The surface this binder covers is a mostly hydrophobic patch, where a helix lies beside a strand and a proline-containing loop, with charged side chains around the rim. It belongs to PRTRC system protein C from Chloroflexota, and the binder is a 92-residue miniprotein.

Target sequence: MTTQEARYTRRVFKYGDKTFPDPGAEYTAEQVLQHLRQFLPELGHAKTEEKTLDDGTLEITFSKQVTRKGSL

Starting binder: SKEKLIRELEKMLKEMIKEVEKANVSERKRRKIIRRLKRLMRAFRIYIKKLFMKNPKANTSFVKTNFMTAQESLIARIAAMPESEVDADDNQ

In silico complex, binder last:
């Protein structure tokens, strides 16, 4: 019996229609965002959402934050 | 390896430049896009150097996807510029 710690160890990252593999377990989702933001200025204030897929994969989605239209 | 990844990115850049040369954009936008893509490649060389210093087995697929996405984002931003703005931030 191996360590039973976390069957959720697998991560994938999404932005738009792109799927990024996990750059390494040592990176938090925020650090991954910083790696992308360096070259994608539209991610300056990205939203981060997490979803666990049926196979246990943690899917982390970055999306451009929508500016409120209420300011007219 | 780091060298192989850099060669792959250079190939991706060359292919993207060919696409840009055929794109339906003004010559000023085309020249700006190509100049900025080459600048992006230089930034990625630095990024890759730092990444591999910390982790010699860094995930190359992540870097390639990041580079492709960054190229597409850059092209889209310049293509969407009003023509009056194309040269405004075109420094020296």
């Amino acid at each position: 019996m191996t360590t039973q710690e976390a069957r959720y160890t697998r991560r994938v990252f999404k932005y738009g229609d792109k799927t990024f593999p996990d750059p390494g377990a040592e990176y938090t989702a925020e650090q991954v965002l910083q790696h992308l933001r360096q070259f994608l200025p539209e991610l300056g204030h990205a939203k981060t959402e997490e979803k666990t897929l049926d196979d246990g994969t943690l899917e982390i989605t970055f999306s451009k934050q929508v500016t409120r239209k209420g300011s007219l | 390896s780091k060298e192989k990844l850099i060669r792959e990115l250079e190939k991706m850049l060359k292919e993207m430049i060919k696409e840009v040369e055929k794109a339906n954009v003004s010559e000023r936008k085309r020249r700006k896009i190509i100049r900025r893509l080459k600048r992006l490649m230089r930034a990625f060389r630095i990024y890759i150097k730092k990444l591999f210093m910390k982790n010699p087995k860094a995930n190359t697929s992540f870097v390639k996807t990041n580079f492709m996405t960054a190229q597409e984002s850059l092209i889209a931003r310049i293509a969407a510029m009003p023509e009056s703005e194309v040269d405004a931030d075109d420094n020296q």

Every structure and every change in binding described here was computed, and none was checked by experiment.

At the start, the binder's third helix set F62 among target F20, P21, P23, V32, H35 and L36, while its E72, S73 and R77 made polar contacts at the rim. From the second helix, Y47 hydrogen-bonded to target H35 and leaned on target F39. Each variant was built from and compared with the best design so far, called the reference.

Looking at V to I at position 25, the predicted verdict on binding was neutral. Neither side chain kept contact with the target from this binder loop. Binder A70 lost its contact with target F39 at no evident cost, and the starting design remained the reference.

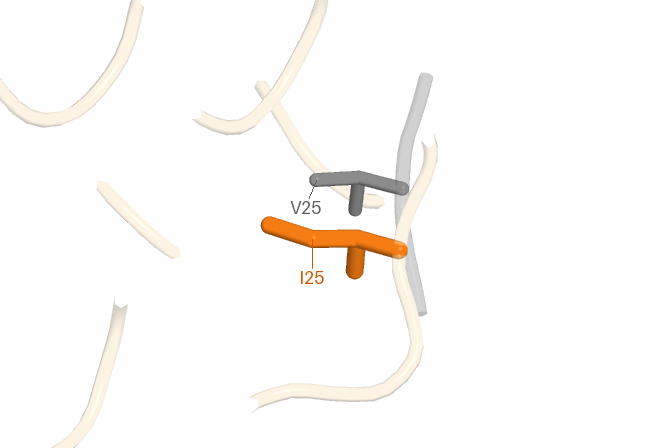
V to I at position 25, with the old side chain gray and the new one orange; target residues, blue in other close-ups, are too distant to appear. Only one of the repeated predictions is pictured each time, with dashes for its possible hydrogen bonds; the discussion ignores those that don't recur across predictions.

A to K at position 70 with S to N at position 73 was predicted to be strongly unfavorable. In the binder's third helix, A70 had rested against target F39 and S73 had hydrogen-bonded to target E42. The variant could not be placed reliably on the target. A long, charged lysine may fit poorly beside that ring, but neither substitution was tested alone.

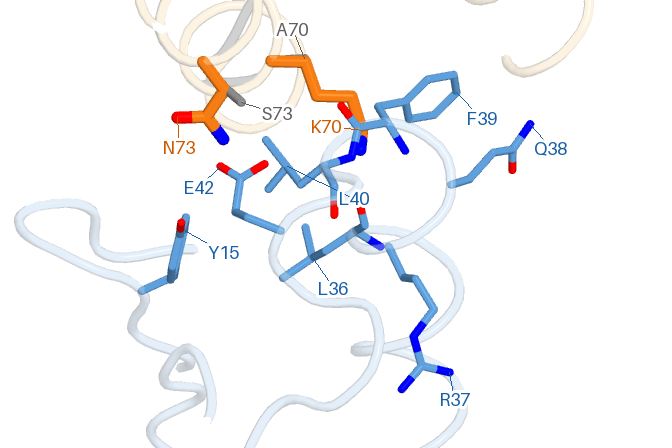
A to K at position 70 and S to N at position 73, laid onto the earlier pose near target F39, L40 and E42.

As for F to M at position 52, the binder was expected to hold the target about as well as the reference. Neither residue engaged the target consistently from this second-helix site. Elsewhere, binder N55 gained a hydrogen bond to target Y27 and binder T69 left target Y15. The substitution was not kept.

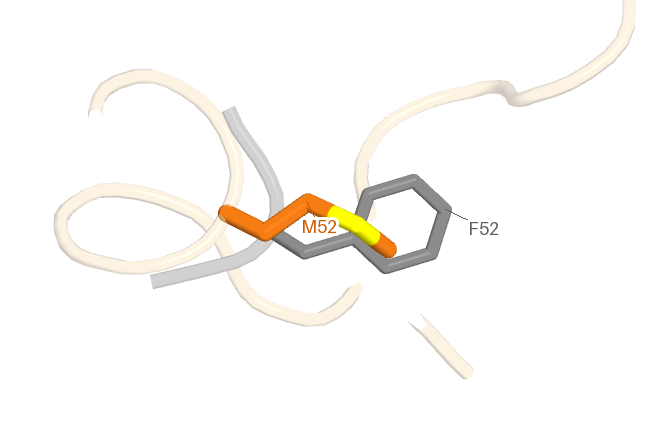
F to M at position 52, with no target residue near enough to draw.

With T to F at position 65 and N to Q at position 66, predicted affinity sank far below the reference. Binder T65 had touched target F20, while N66 had met target L36 and the backbone of H35. The pose changed, with F65 occupying the patch that binder F62 had held and Q66 finding no lasting partner. The added ring may have competed for that site.

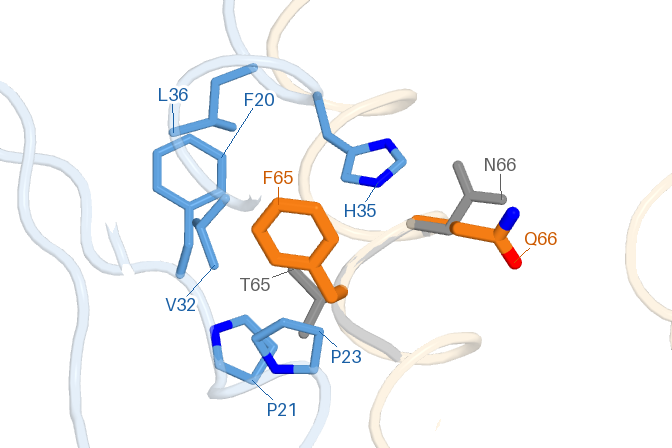
T to F at position 65 and N to Q at position 66, with the old binder laid onto the new pose, near target F20, H35 and L36.

Following F to L at position 62, the binder was predicted to bind far less tightly. The phenylalanine had spanned the target's strand, loop and helix, whereas leucine gave no trustworthy pose. Hydrophobicity alone seemed insufficient without the ring's size and flat shape.

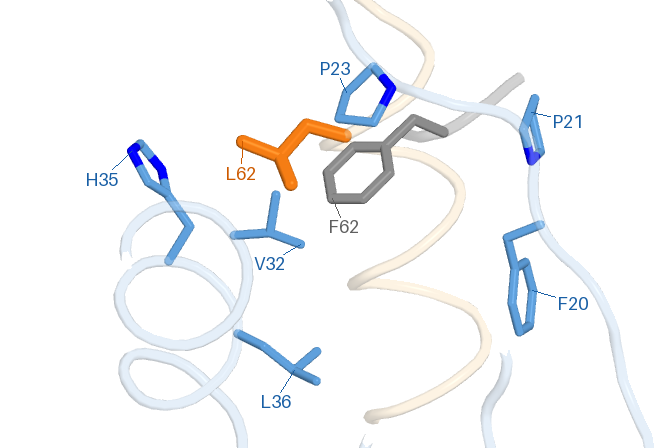
F to L at position 62 among target F20, P21, P23, V32, H35 and L36.

For Y to F at position 47 with N to L at position 66, computed affinity was essentially unaltered. Binder F47 still lay against target H35 and F39 but lacked the hydroxyl that had bonded to H35. Binder L66 traded a hydrogen bond to the target backbone for wider nonpolar contact. The substitutions might have been individually neutral or might have cancelled, and the reference stayed.

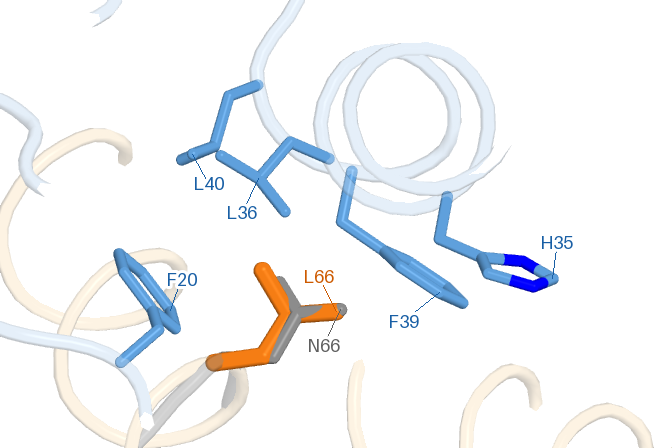
N to L at position 66 beside target F20, H35, L36, F39 and L40.

Looking at Y to G at position 47 with N to L at position 59, the predicted verdict was strongly unfavorable. Glycine gave up the tyrosine's hold on target H35 and F39, and it also tends to destabilize helices. In the binder's loop, L59 still touched target P23 but lost P21 and the hydrogen bond to the D22 backbone. Either substitution could have contributed.

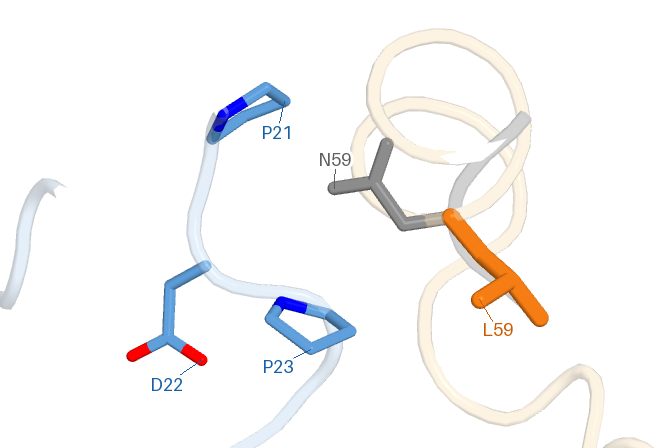
N to L at position 59 beside target P21, D22 and P23.

N to L at position 66, on its own, was predicted to be favorable. The asparagine had hydrogen-bonded to the backbone of target H35 and touched L36, while leucine reached target F20, L36, F39 and L40. Covering this greasy cluster apparently outweighed losing both the hydrogen bond and the contacts of binder L40 and A70 with target F39. This variant became the reference. Since the same leucine had brought no net gain alongside binder F47, the hydroxyl of Y47 probably mattered.

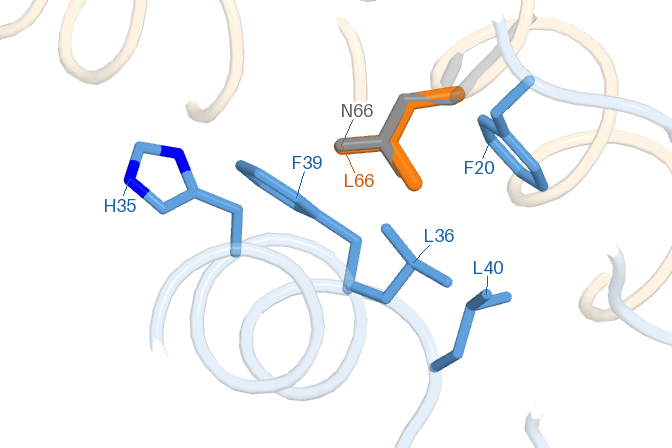
N to L at position 66 among target F20, H35, L36, F39 and L40.

As for Y to M at position 47, the binder was expected to hold the target more loosely. Methionine kept contact with target F39 but neither touched nor hydrogen-bonded to H35. New contacts elsewhere, including binder L51 against target Y27, apparently did not make up for the missing ring and hydroxyl.

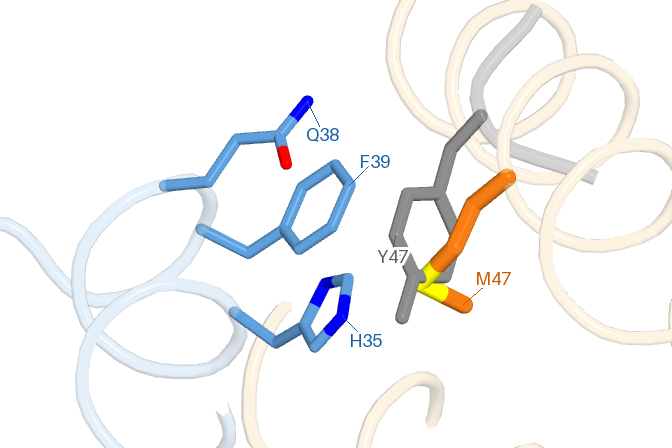
Y to M at position 47 near target H35, Q38 and F39.

With A to V at position 58 and T to A at position 69, predicted affinity rose above the reference. In the binder's loop, valine reached target P23, which alanine had not, and neighboring N59 gained a backbone-to-backbone hydrogen bond with that proline. In the third helix, the smaller A69 kept target K18 and L40 but let go of Y15 and F20. A better-seated loop is a plausible explanation, though the credit cannot be divided. Both substitutions joined L66 in the new reference.

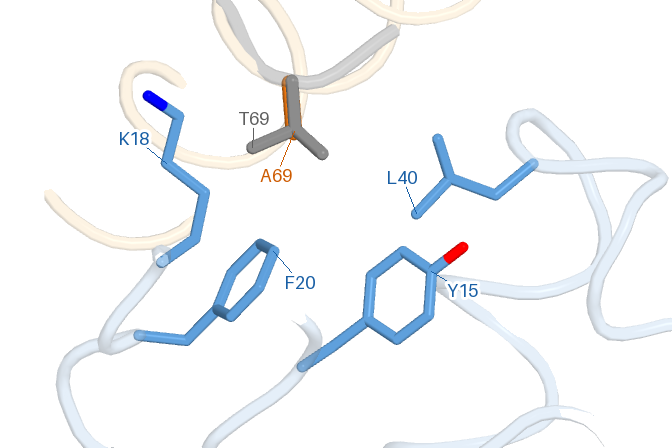
T to A at position 69 near target Y15, K18, F20 and L40.

Following Y to H at position 47 and E to A at position 72, modelled binding was far weaker. Histidine stayed against target H35 and F39 without the tyrosine's hydrogen bond, and alanine removed the third helix's salt bridge to target K18. The binder's loop also lost its newly gained contacts with target P23, so the damage may have had several sources.

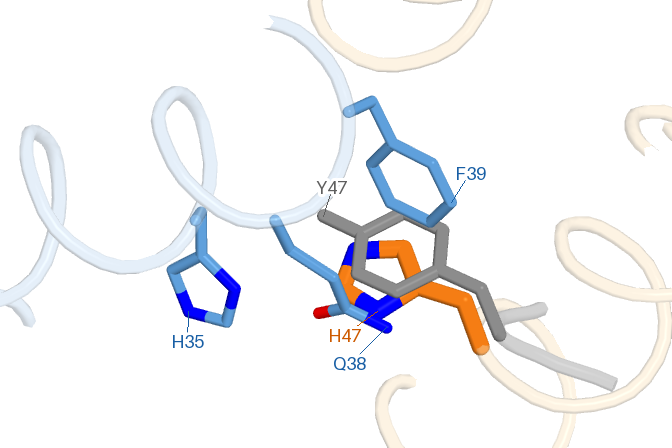
Y to H at position 47 near target H35, Q38 and F39.

For V to E at position 58, computed affinity was about the same. Glutamate only grazed target P21, D22 and P23, where valine had sat against P23. Binder N59 lost its earlier contacts with target D22 and P23, but it and N55 formed new hydrogen bonds to the P23 backbone, perhaps compensating. Valine stayed in the reference.

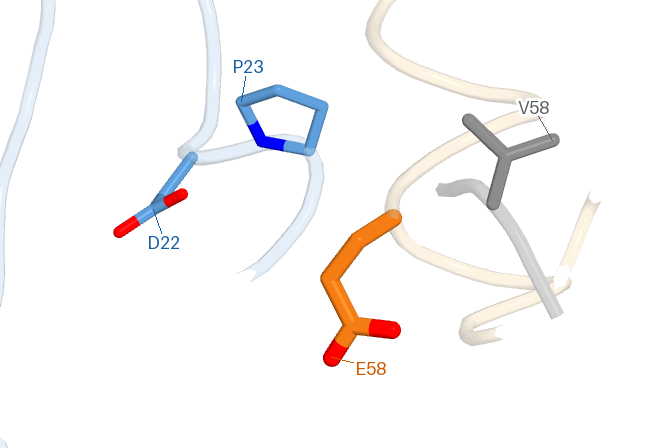
V to E at position 58, with the old binder laid onto the new pose, near target D22 and P23.

Looking at R to I at position 77, the predicted verdict was neutral. In the reference, this third-helix arginine touched target P41 and no longer made its original salt bridge to target E42. Isoleucine made no lasting contact, suggesting that this edge contributed little. Arginine was retained.

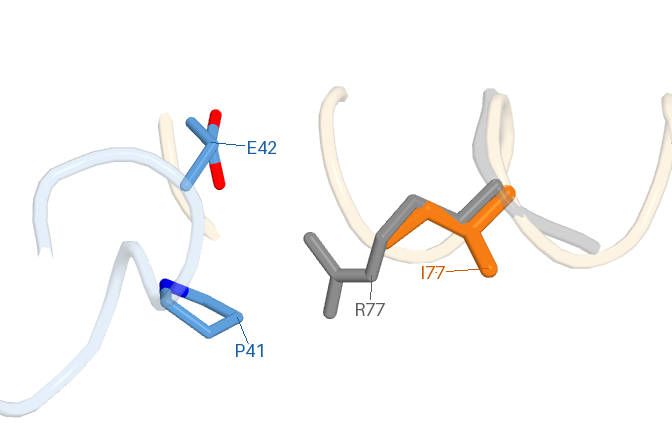
R to I at position 77 near target P41 and E42.

S to W at position 61 with F to I at position 62 was predicted to be strongly unfavorable. For all its bulk, tryptophan touched only target P21, as serine had. Isoleucine kept target F20 and P23 but missed V32, H35 and L36. Losing the target helix is a likely cause, in line with the earlier leucine result, although the tryptophan may share the blame.

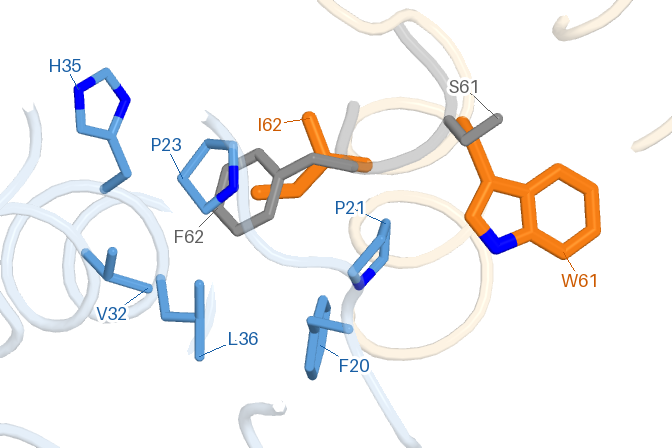
S to W at position 61 and F to I at position 62 near target F20, P21, P23 and H35.

As for Y to M at position 47 with F to M at position 62, the binder was expected to hold the target far more loosely. Binder M47 again lost target H35, while M62 touched target F20, P21 and P23 but none of the helix. M47 alone had cost less in an earlier reference, which suggests that a flexible chain also replaced the ring poorly at position 62.

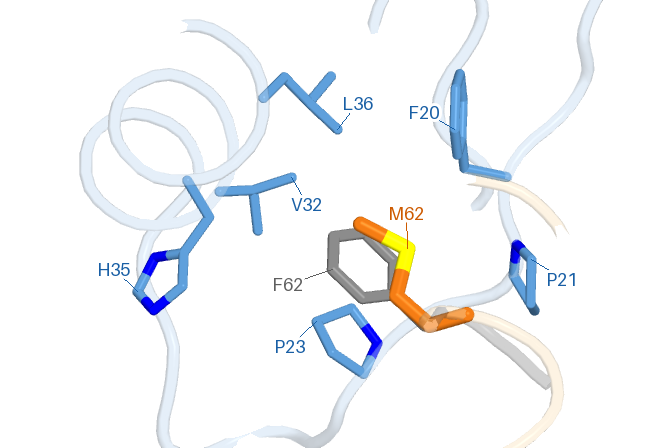
F to M at position 62 among target F20, P21, P23, V32, H35 and L36.

With F to V at position 62 and L to W at position 66, predicted affinity fell far below the reference. The original residues had jointly covered the target's hydrophobic center around F20 and L36. Valine may have been too short and tryptophan too bulky, but with no dependable pose, the contacts could not settle it.

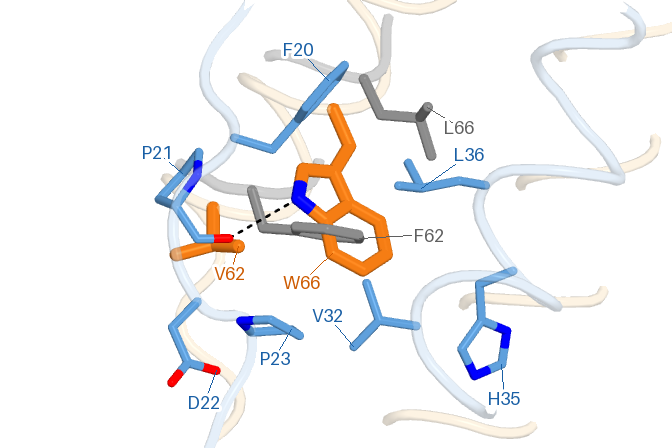
F to V at position 62 and L to W at position 66 near target F20, P23, H35 and L36.

Following L to K at position 51 and N to H at position 55, the binder was predicted to bind less tightly. Second-helix L51 had only brushed target Y27 and H35, and lysine merely skimmed target Q38. Binder N55 had hydrogen-bonded from its loop to target E26 and Y27, whereas histidine scarcely reached E26. Those lost bonds may explain the decline, though the substitutions were not separated.

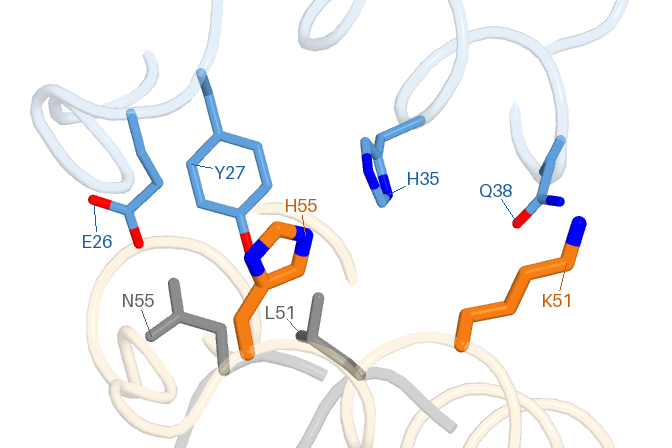
L to K at position 51 and N to H at position 55 near target E26, Y27, H35 and Q38.

The best design overall carried N to L at position 66, A to V at position 58 and T to A at position 69. It was predicted to bind far better than the start, with a confidently modelled interface.

Final binder: SKEKLIRELEKMLKEMIKEVEKANVSERKRRKIIRRLKRLMRAFRIYIKKLFMKNPKVNTSFVKTLFMAAQESLIARIAAMPESEVDADDNQ

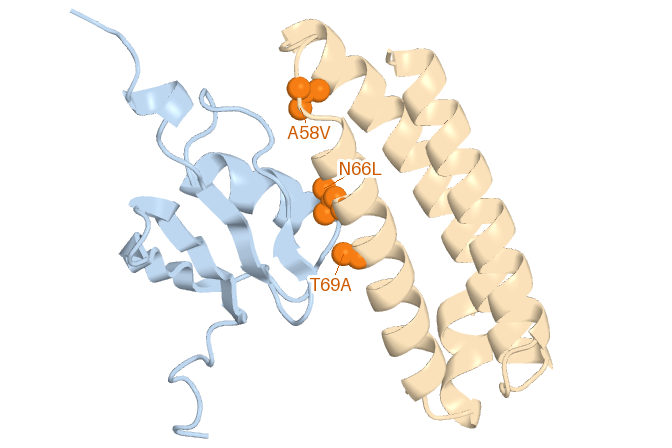
The whole final complex, with the target pale blue, the binder pale orange and side chains that differ from the start as orange spheres.

Against this target, the predictions favor a well-fitted hydrophobic center: phenylalanine at binder position 62, bridging target F20 and P23 to the helix, and leucine at position 66, covering target F20, L36, F39 and L40. Beside them, they favor tyrosine at binder position 47, with its ring against target H35 and F39 and its hydroxyl bonded to H35. Binder V58 and A69 helped as a pair, though position 58 also tolerated glutamate.

At the rim, the favored design keeps binder N55 with target E26 and Y27, binder E72 with target K18, and binder S73 with target E42, although each was changed only alongside another substitution. The substitutions at binder positions 25, 52 and 77 made little difference. The predictions argue most consistently against giving up F62 or Y47 and, less certainly, against large aromatics at positions 65 and 66 or a lysine at position 70.